User: The target is very short patch repair endonuclease from Bradyrhizobium: MAQVRSKNTTPEMAVRKAAHALGLRFRLHRKDLPGTPDLVFSSRRIALFVHGCFWHRHDCRRASMPASNVEYWTAKFDRNIRRDARAAVDLREVGWRCVRIWECEANDPRKLVRILRRKVVARSPKTR

The starting minibinder is: GFLEDDDDDEKEELLEQVKLFVMVEMLKLMTKNGFKNQAKRLFNLMGKGNYAEIFRYMREMMKIIKVNQSKGGKKEAQAMAKKLDQ

The two are predicted to dock like this:
């Protein structure tokens, strides 16, 4: 099942909408933080990254990569994984927690809300 | 440092990062040892997300690679890899 999205509808936008609906305050793209997180929950010191689906057990579309390109994709994944691991280490060293949400998770509203409640809301209960 | 139980989400994220790293390192190792078809199969298994199946396949391929690297073991390793994929 392919999911086609307009320019204004991205996994990042789904996460922003869900976070806002949960009453979370966040900022976008703080360039002074390692890895330039997609969402930043400053009061909780949580950096959130939304990543494209590749290795999730979920109902999102499988990678459509031709088998002849395994070496290309392996190198691309190696680079991305190392970059993301470095960012996570750097963020932890300055007192931030990293939360990763996969594209397929962001595309499932019930799962997305459950993940945000567990990984972000539960970290710092709010009084409004 | 040593993580406390109240950091379970952070431990889960670290574990996922380690799993992804190991799988990619395995793909690189398989390709370098001449098991490109098996690397394609592992890549496809990774897309399905069944970790038990993925790690079982990686364990079998590790045995095969060790045979491949042993003296005179290349033909046996290729036969083992063909049988694994049947």

All structures and binding effects here are computed predictions, not experimental measurements.

The binder's L20, in helix 1, rests against target W55. If we make L20E, do we lose affinity?

Expert: No, we are predicted to gain it. E20 lies against target I81 and forms a salt bridge with R100. That charge pairing probably outweighs the loss of a bridge between binder E13 and target K119. This candidate becomes the current lead.

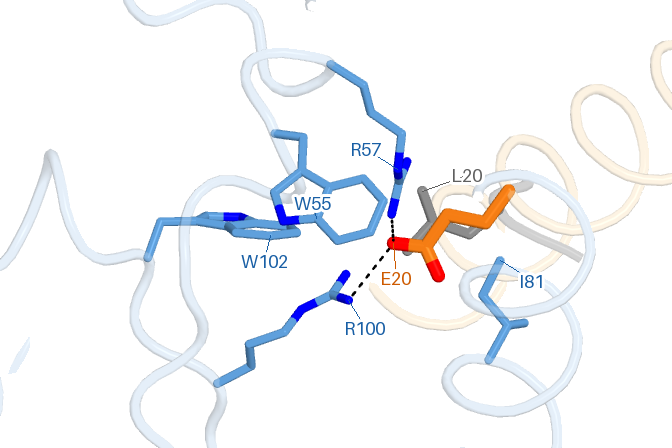
L20E, with the old side chain gray, the new one orange, and target W55, I81 and R100 blue. Dashes in these pictures mark polar contacts in a single prediction; only those that persist from model to model count as bonds in the text.

User: In helix 2, binder K40 touches target A67 and V70. What's the verdict on K40W?

Expert: Neutral. Predicted binding is essentially unchanged. Tryptophan meets target M65 and V70, apparently an even trade between bulky side chains, so K40 stays.

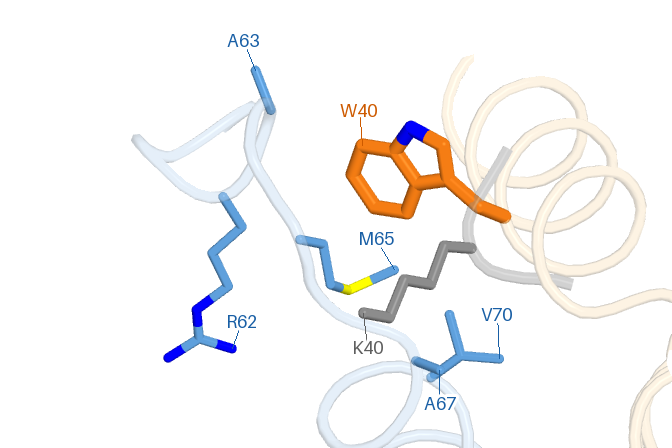
K40W beside target M65, A67 and V70.

User: Binder D9, in helix 1, forms salt bridges with target R118 and R123. Does D9V impair binding?

Expert: No, it improves predicted binding. Valine sits against target R118, K119 and R123, while binder E10 and E12 pick up bridges to R123 and R118, respectively. It likely suits the nonpolar stems of those side chains, leaving their charges to its neighbours. D9V joins the current lead.

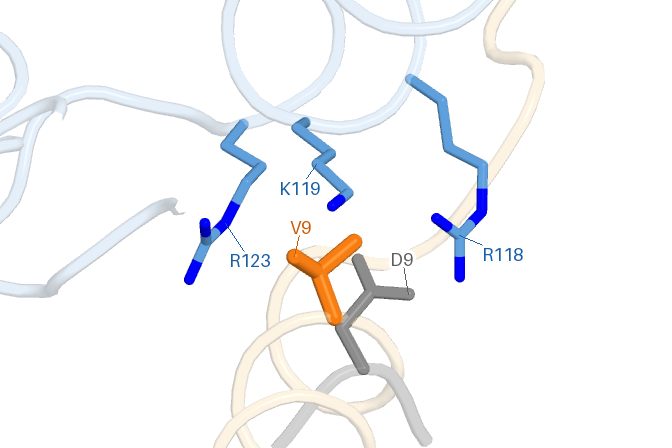
D9V with target R118, K119 and R123.

User: Binder K40 now contacts target A67. Will K40A let the binder engage the target more strongly?

Expert: Yes, more strongly, as modelled. Alanine touches target M65 and A67. Binder F43 gains contact with target T74, and binder N44 with target S64, though binder K36 loses its bridge to target E71. A small side chain may let helix 2 settle closer. K40A is carried forward.

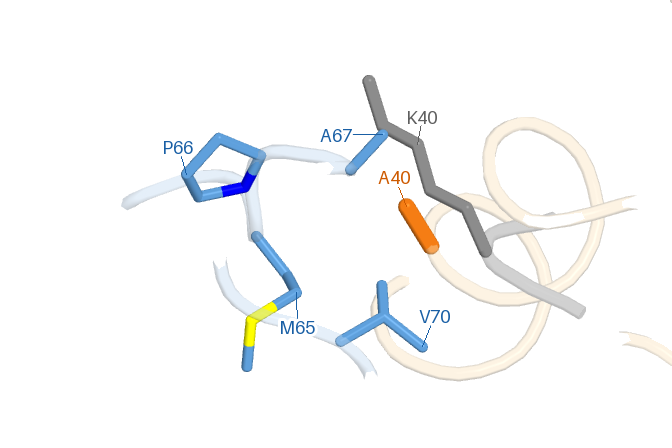
K40A near target M65, P66 and A67.

User: The binder's loop residue F2 only grazes target S124. Would the binder bind better or worse after F2D?

Expert: Neither, it is expected to be similar. Aspartate merely skims target A122 and S124, suggesting a peripheral position. The current lead stands.

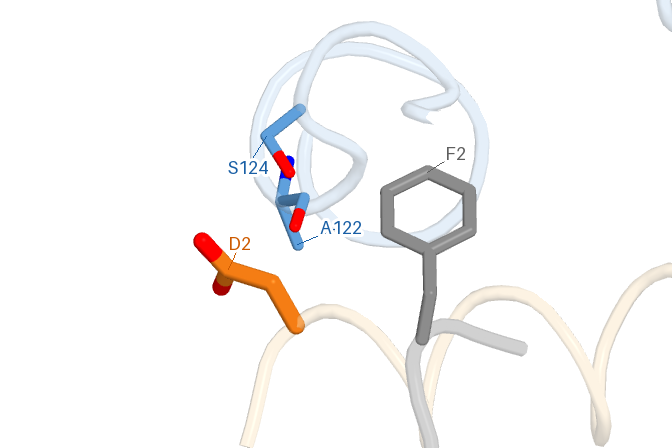
F2D near target A122 and S124, with the old binder laid onto the new pose.

User: Binder L27, in helix 1, lightly brushes target T74. If we make L27H, do we lose affinity?

Expert: Yes, predicted affinity falls sharply, and the candidate cannot be reliably placed on the target. So light a contact doesn't explain this; perhaps leucine supports the binder's own fold. L27 stays.

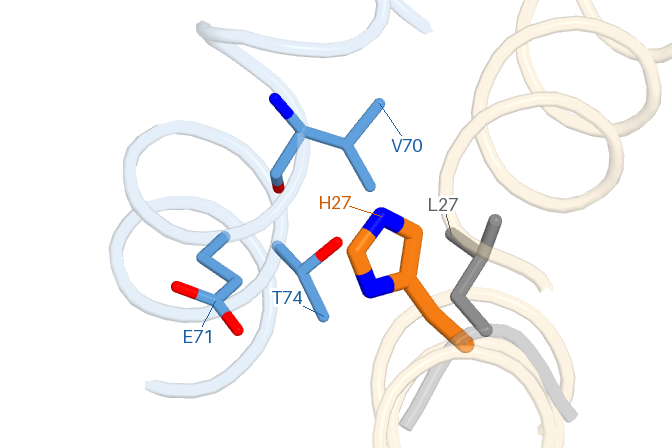
L27H overlaid on the current lead's pose, near target V70, E71 and T74.

User: Binder K48, in helix 2, just reaches target D59. What's the verdict on K48Y?

Expert: Neutral, with computed binding about the same. Tyrosine leans on target R62, binder K28 gains contact with target D78, and binder K36 bridges to target E71. These apparently bring no net benefit, and the change is dropped.

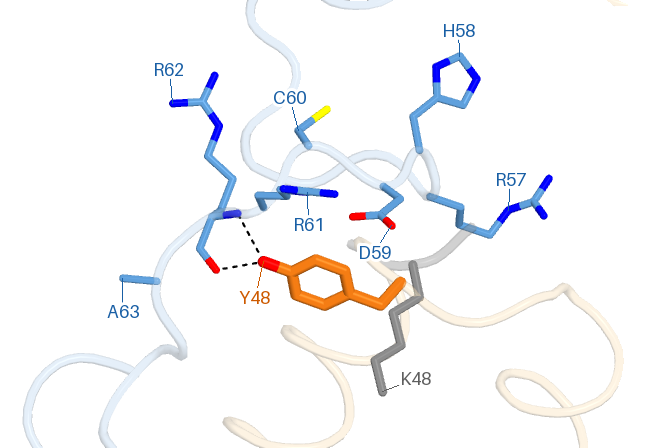
K48Y with target D59 and R62.

User: Binder N37, also in helix 2, has marginal contact with target A67. Does N37Q impair binding?

Expert: No; modelled binding is left intact. The longer amide still hardly reaches A67, which may be why. Binder E13 gains a hydrogen bond to the target's R100 backbone, but the current lead remains.

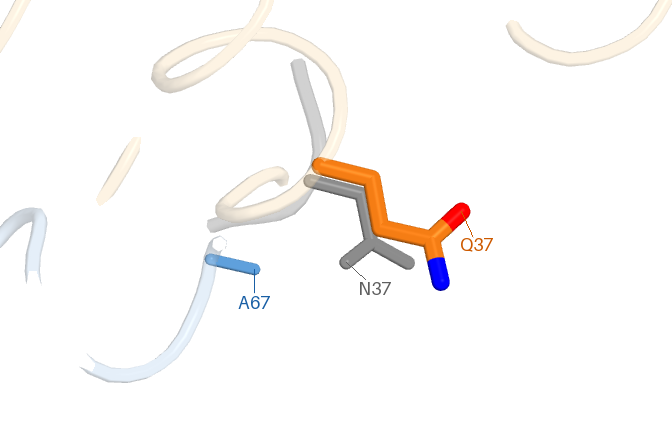
N37Q beside target A67.

User: Given binder K48's faint contact with target D59, will K48R let the binder engage more strongly?

Expert: No, about as strongly, by prediction. Arginine keeps the charge and only brushes target H58 and D59, so it probably behaves like lysine. The same E13 hydrogen bond appears, and K48 is retained.

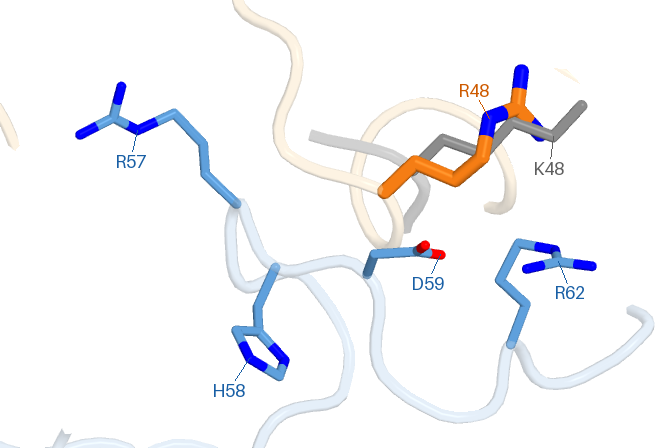
K48R near target H58 and D59.

User: Binder F43, in helix 2, nestles among target M65, V70, W73, T74 and F77. Would binding be better or worse after F43R?

Expert: Far worse, the predictions suggest, with no dependable bound arrangement. This largely hydrophobic patch suits an aromatic ring, and burying a charge there is probably costly. F43 stays.

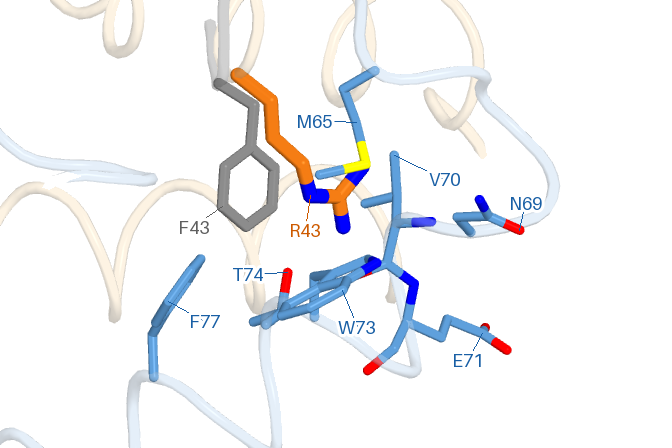
F43R superimposed on the current lead's pose, among target M65, V70, W73, T74 and F77.

User: Binder A40 sits against target M65 and A67. If we make A40L, do we lose affinity?

Expert: Yes, computed affinity falls. Leucine also reaches target V70, but binder F43 loses target T74, and binder N44 loses both its contact with target S64 and its hydrogen bond to the M65 backbone. Like lysine and tryptophan, leucine may hold the helix too far out. Alanine is kept.

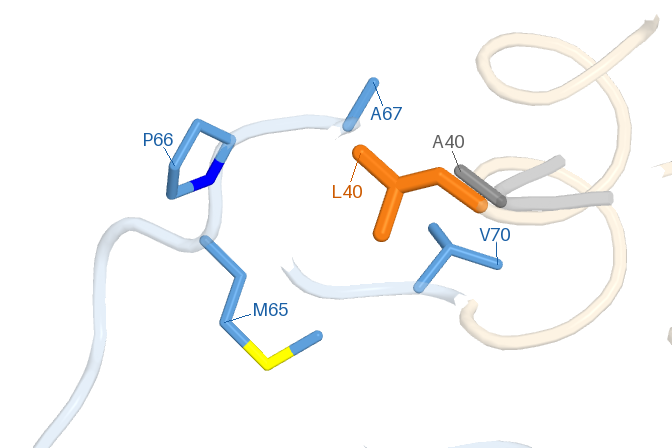
A40L against target M65, A67 and V70.

User: Back at binder K48, on the fringe of target D59, what's the verdict on K48I?

Expert: Neutral. Expected binding is much the same, and the current lead holds. Isoleucine only grazes target R57. With aromatic, charged and branched side chains faring alike, this one seems to contribute little.

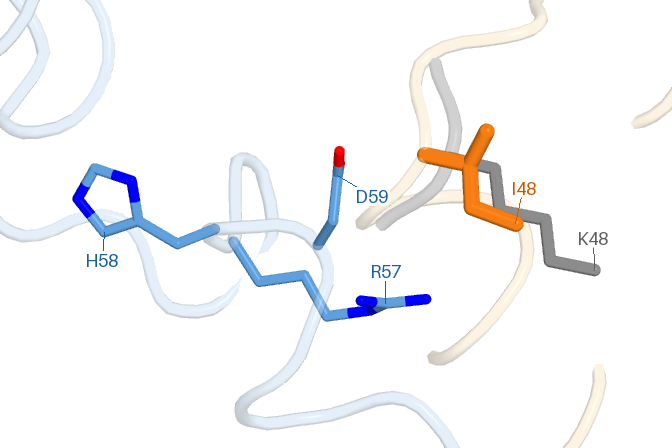
K48I near target R57, H58 and D59.

User: Binder E13, in helix 1, lies along target R100 and forms a salt bridge with it. Does E13L impair binding?

Expert: Yes, predicted binding is severely impaired, and no trustworthy complex emerges. Leucine cannot pair with the arginine's charge, which suggests that this bridge matters greatly. E13 stays.

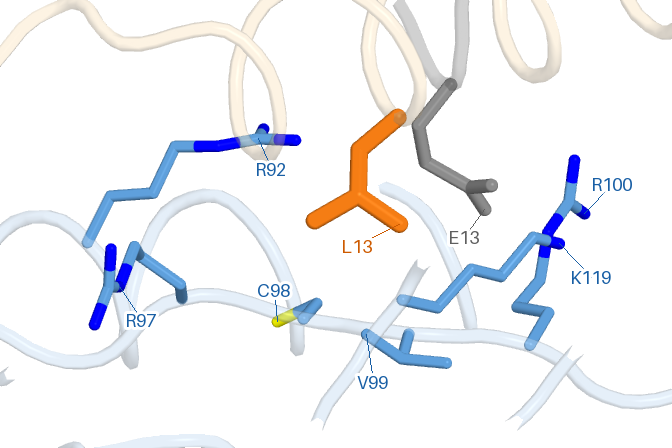
E13L laid onto the current lead's pose, near target R97, R100 and K119.

User: Nearby, binder E10 bridges to target R92 and R123. Will E10W let the binder engage more strongly?

Expert: No, less strongly, as computed. Tryptophan rests on target R92 but forms neither bridge. That loss likely outweighs a new contact between binder F43 and target F54, and E10 is retained.

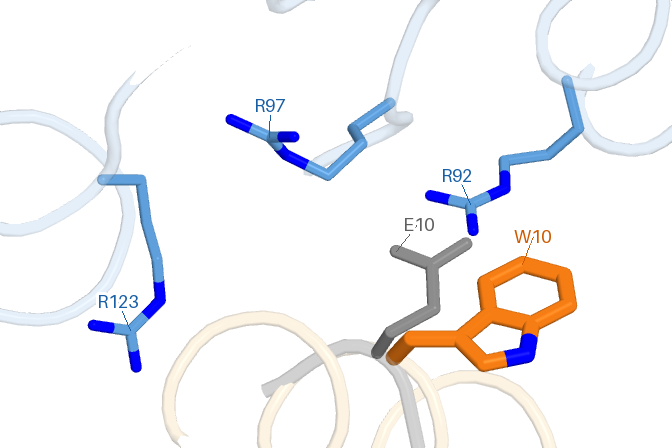
E10W with target R92, R97 and R123.

User: Binder M46, in helix 2, touches target W55. Would the binder bind better or worse after M46L?

Expert: Neither, predicted binding is similar. Leucine keeps the W55 contact, so either hydrophobic side chain seems adequate. Binder M23 and V24 also reach W55, and binder E13 hydrogen-bonds to the target's R100 backbone, but the candidate doesn't displace the current lead.

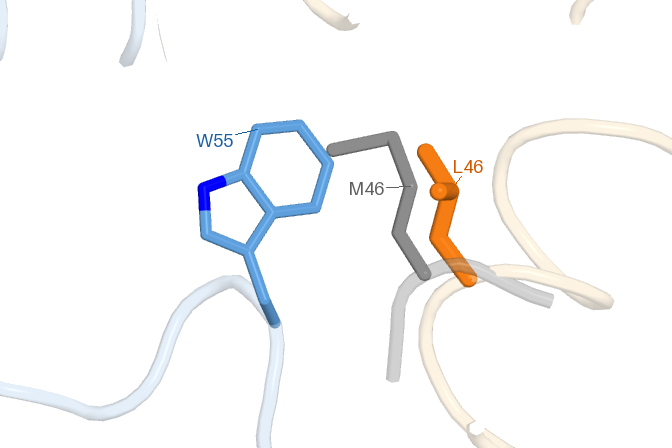
M46L beside target W55.

User: Binder E20 contacts target W55 and I81 and pairs with R100. If we make E20K, do we lose affinity?

Expert: Yes, modelled affinity falls steeply. Lysine touches target I81 and W102 but puts a positive charge beside R100, probably turning attraction into repulsion. Binder K28 gains contact with target D78, while binder F43 loses target T74. E20 stays.

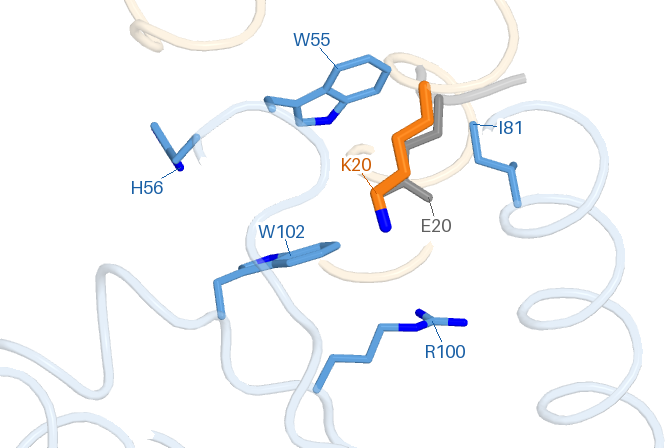
E20K among target W55, I81, R100 and W102.

User: Binder V9 leans on target R123 in the current lead. What's the verdict on V9Q?

Expert: Unfavourable, with weaker predicted binding. Glutamine hydrogen-bonds to the target's R118 backbone but gives up R123, and binder F43 loses target T74. Since aspartate also trails valine, a compact nonpolar side chain seems preferable. V9 is kept.

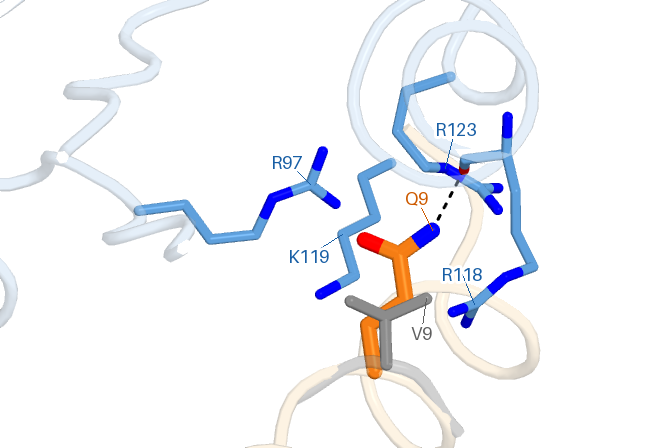
V9Q near target R118, K119 and R123.

User: G49, in a binder loop, has no consistent contact with the target. Does G49A impair binding?

Expert: Yes, binding is predicted to be greatly impaired, and the binder's placement becomes uncertain. Contacts don't account for this; the loop may need a backbone shape that only glycine adopts easily. G49 stays.

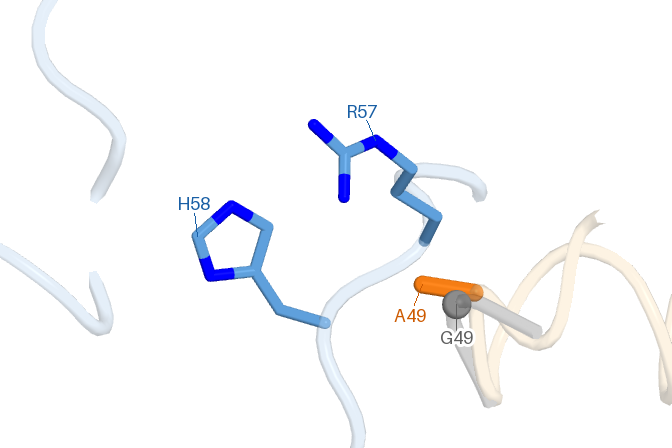
G49A overlaid on the current lead's pose, near target R57 and H58.

User: With binder E20 touching target W55 and I81 and bridging to R100, will E20R let the binder engage more strongly?

Expert: No, less strongly, by prediction. Arginine contacts target I81 and W102 and, like lysine, brings positive charge close to R100. It also bridges to target D84, and binder K36 to target E71, which may explain why it suffers less than lysine. The current lead keeps E20.

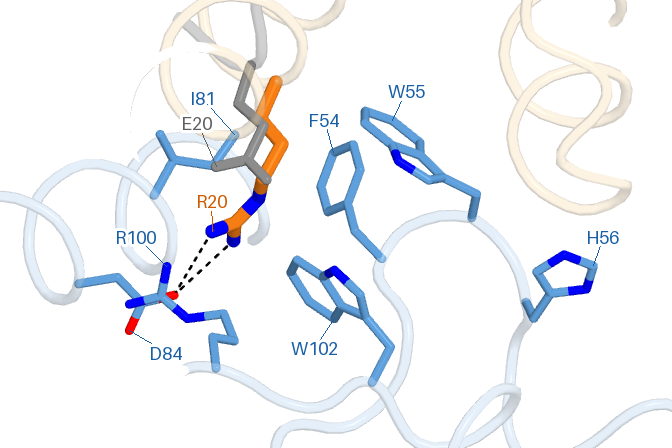
E20R with target I81, D84, R100 and W102.

User: Which candidate ranks best overall, and what does this target want from a binder?

Expert: The candidate combining L20E, D9V and K40A, predicted to bind far better than the start: GFLEDDDDVEKEELLEQVKEFVMVEMLKLMTKNGFKNQAARLFNLMGKGNYAEIFRYMREMMKIIKVNQSKGGKKEAQAMAKKLDQ

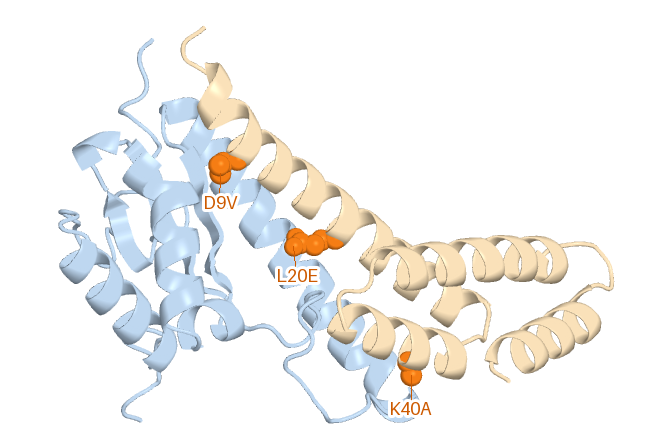
The whole final complex, with the target pale blue, the binder pale orange and side chains that differ from the start as orange spheres.

On binder helix 1, the predictions favour acidic side chains facing the target's arginines: E13 and E20 for R100, and E10 for R92 and R123. Position 9 does better with nonpolar valine. Binder F21 and V24 also cover target I81, and binder E25 and K28 bridge to target R82 and D78, respectively, though no candidate tests them.

On helix 2, they favour aromatic F43 in the target's patch around M65, W73 and F77, a small residue at 40, and a hydrophobic one at 46 against target W55. Binder positions 2, 37 and 48 tolerate the changes tried.

The predictions argue against positive charge at binder positions 20 and 43, bulk at 40, hydrophobic replacements for E10 or E13, and disturbing L27 or G49, however little those two touch the target.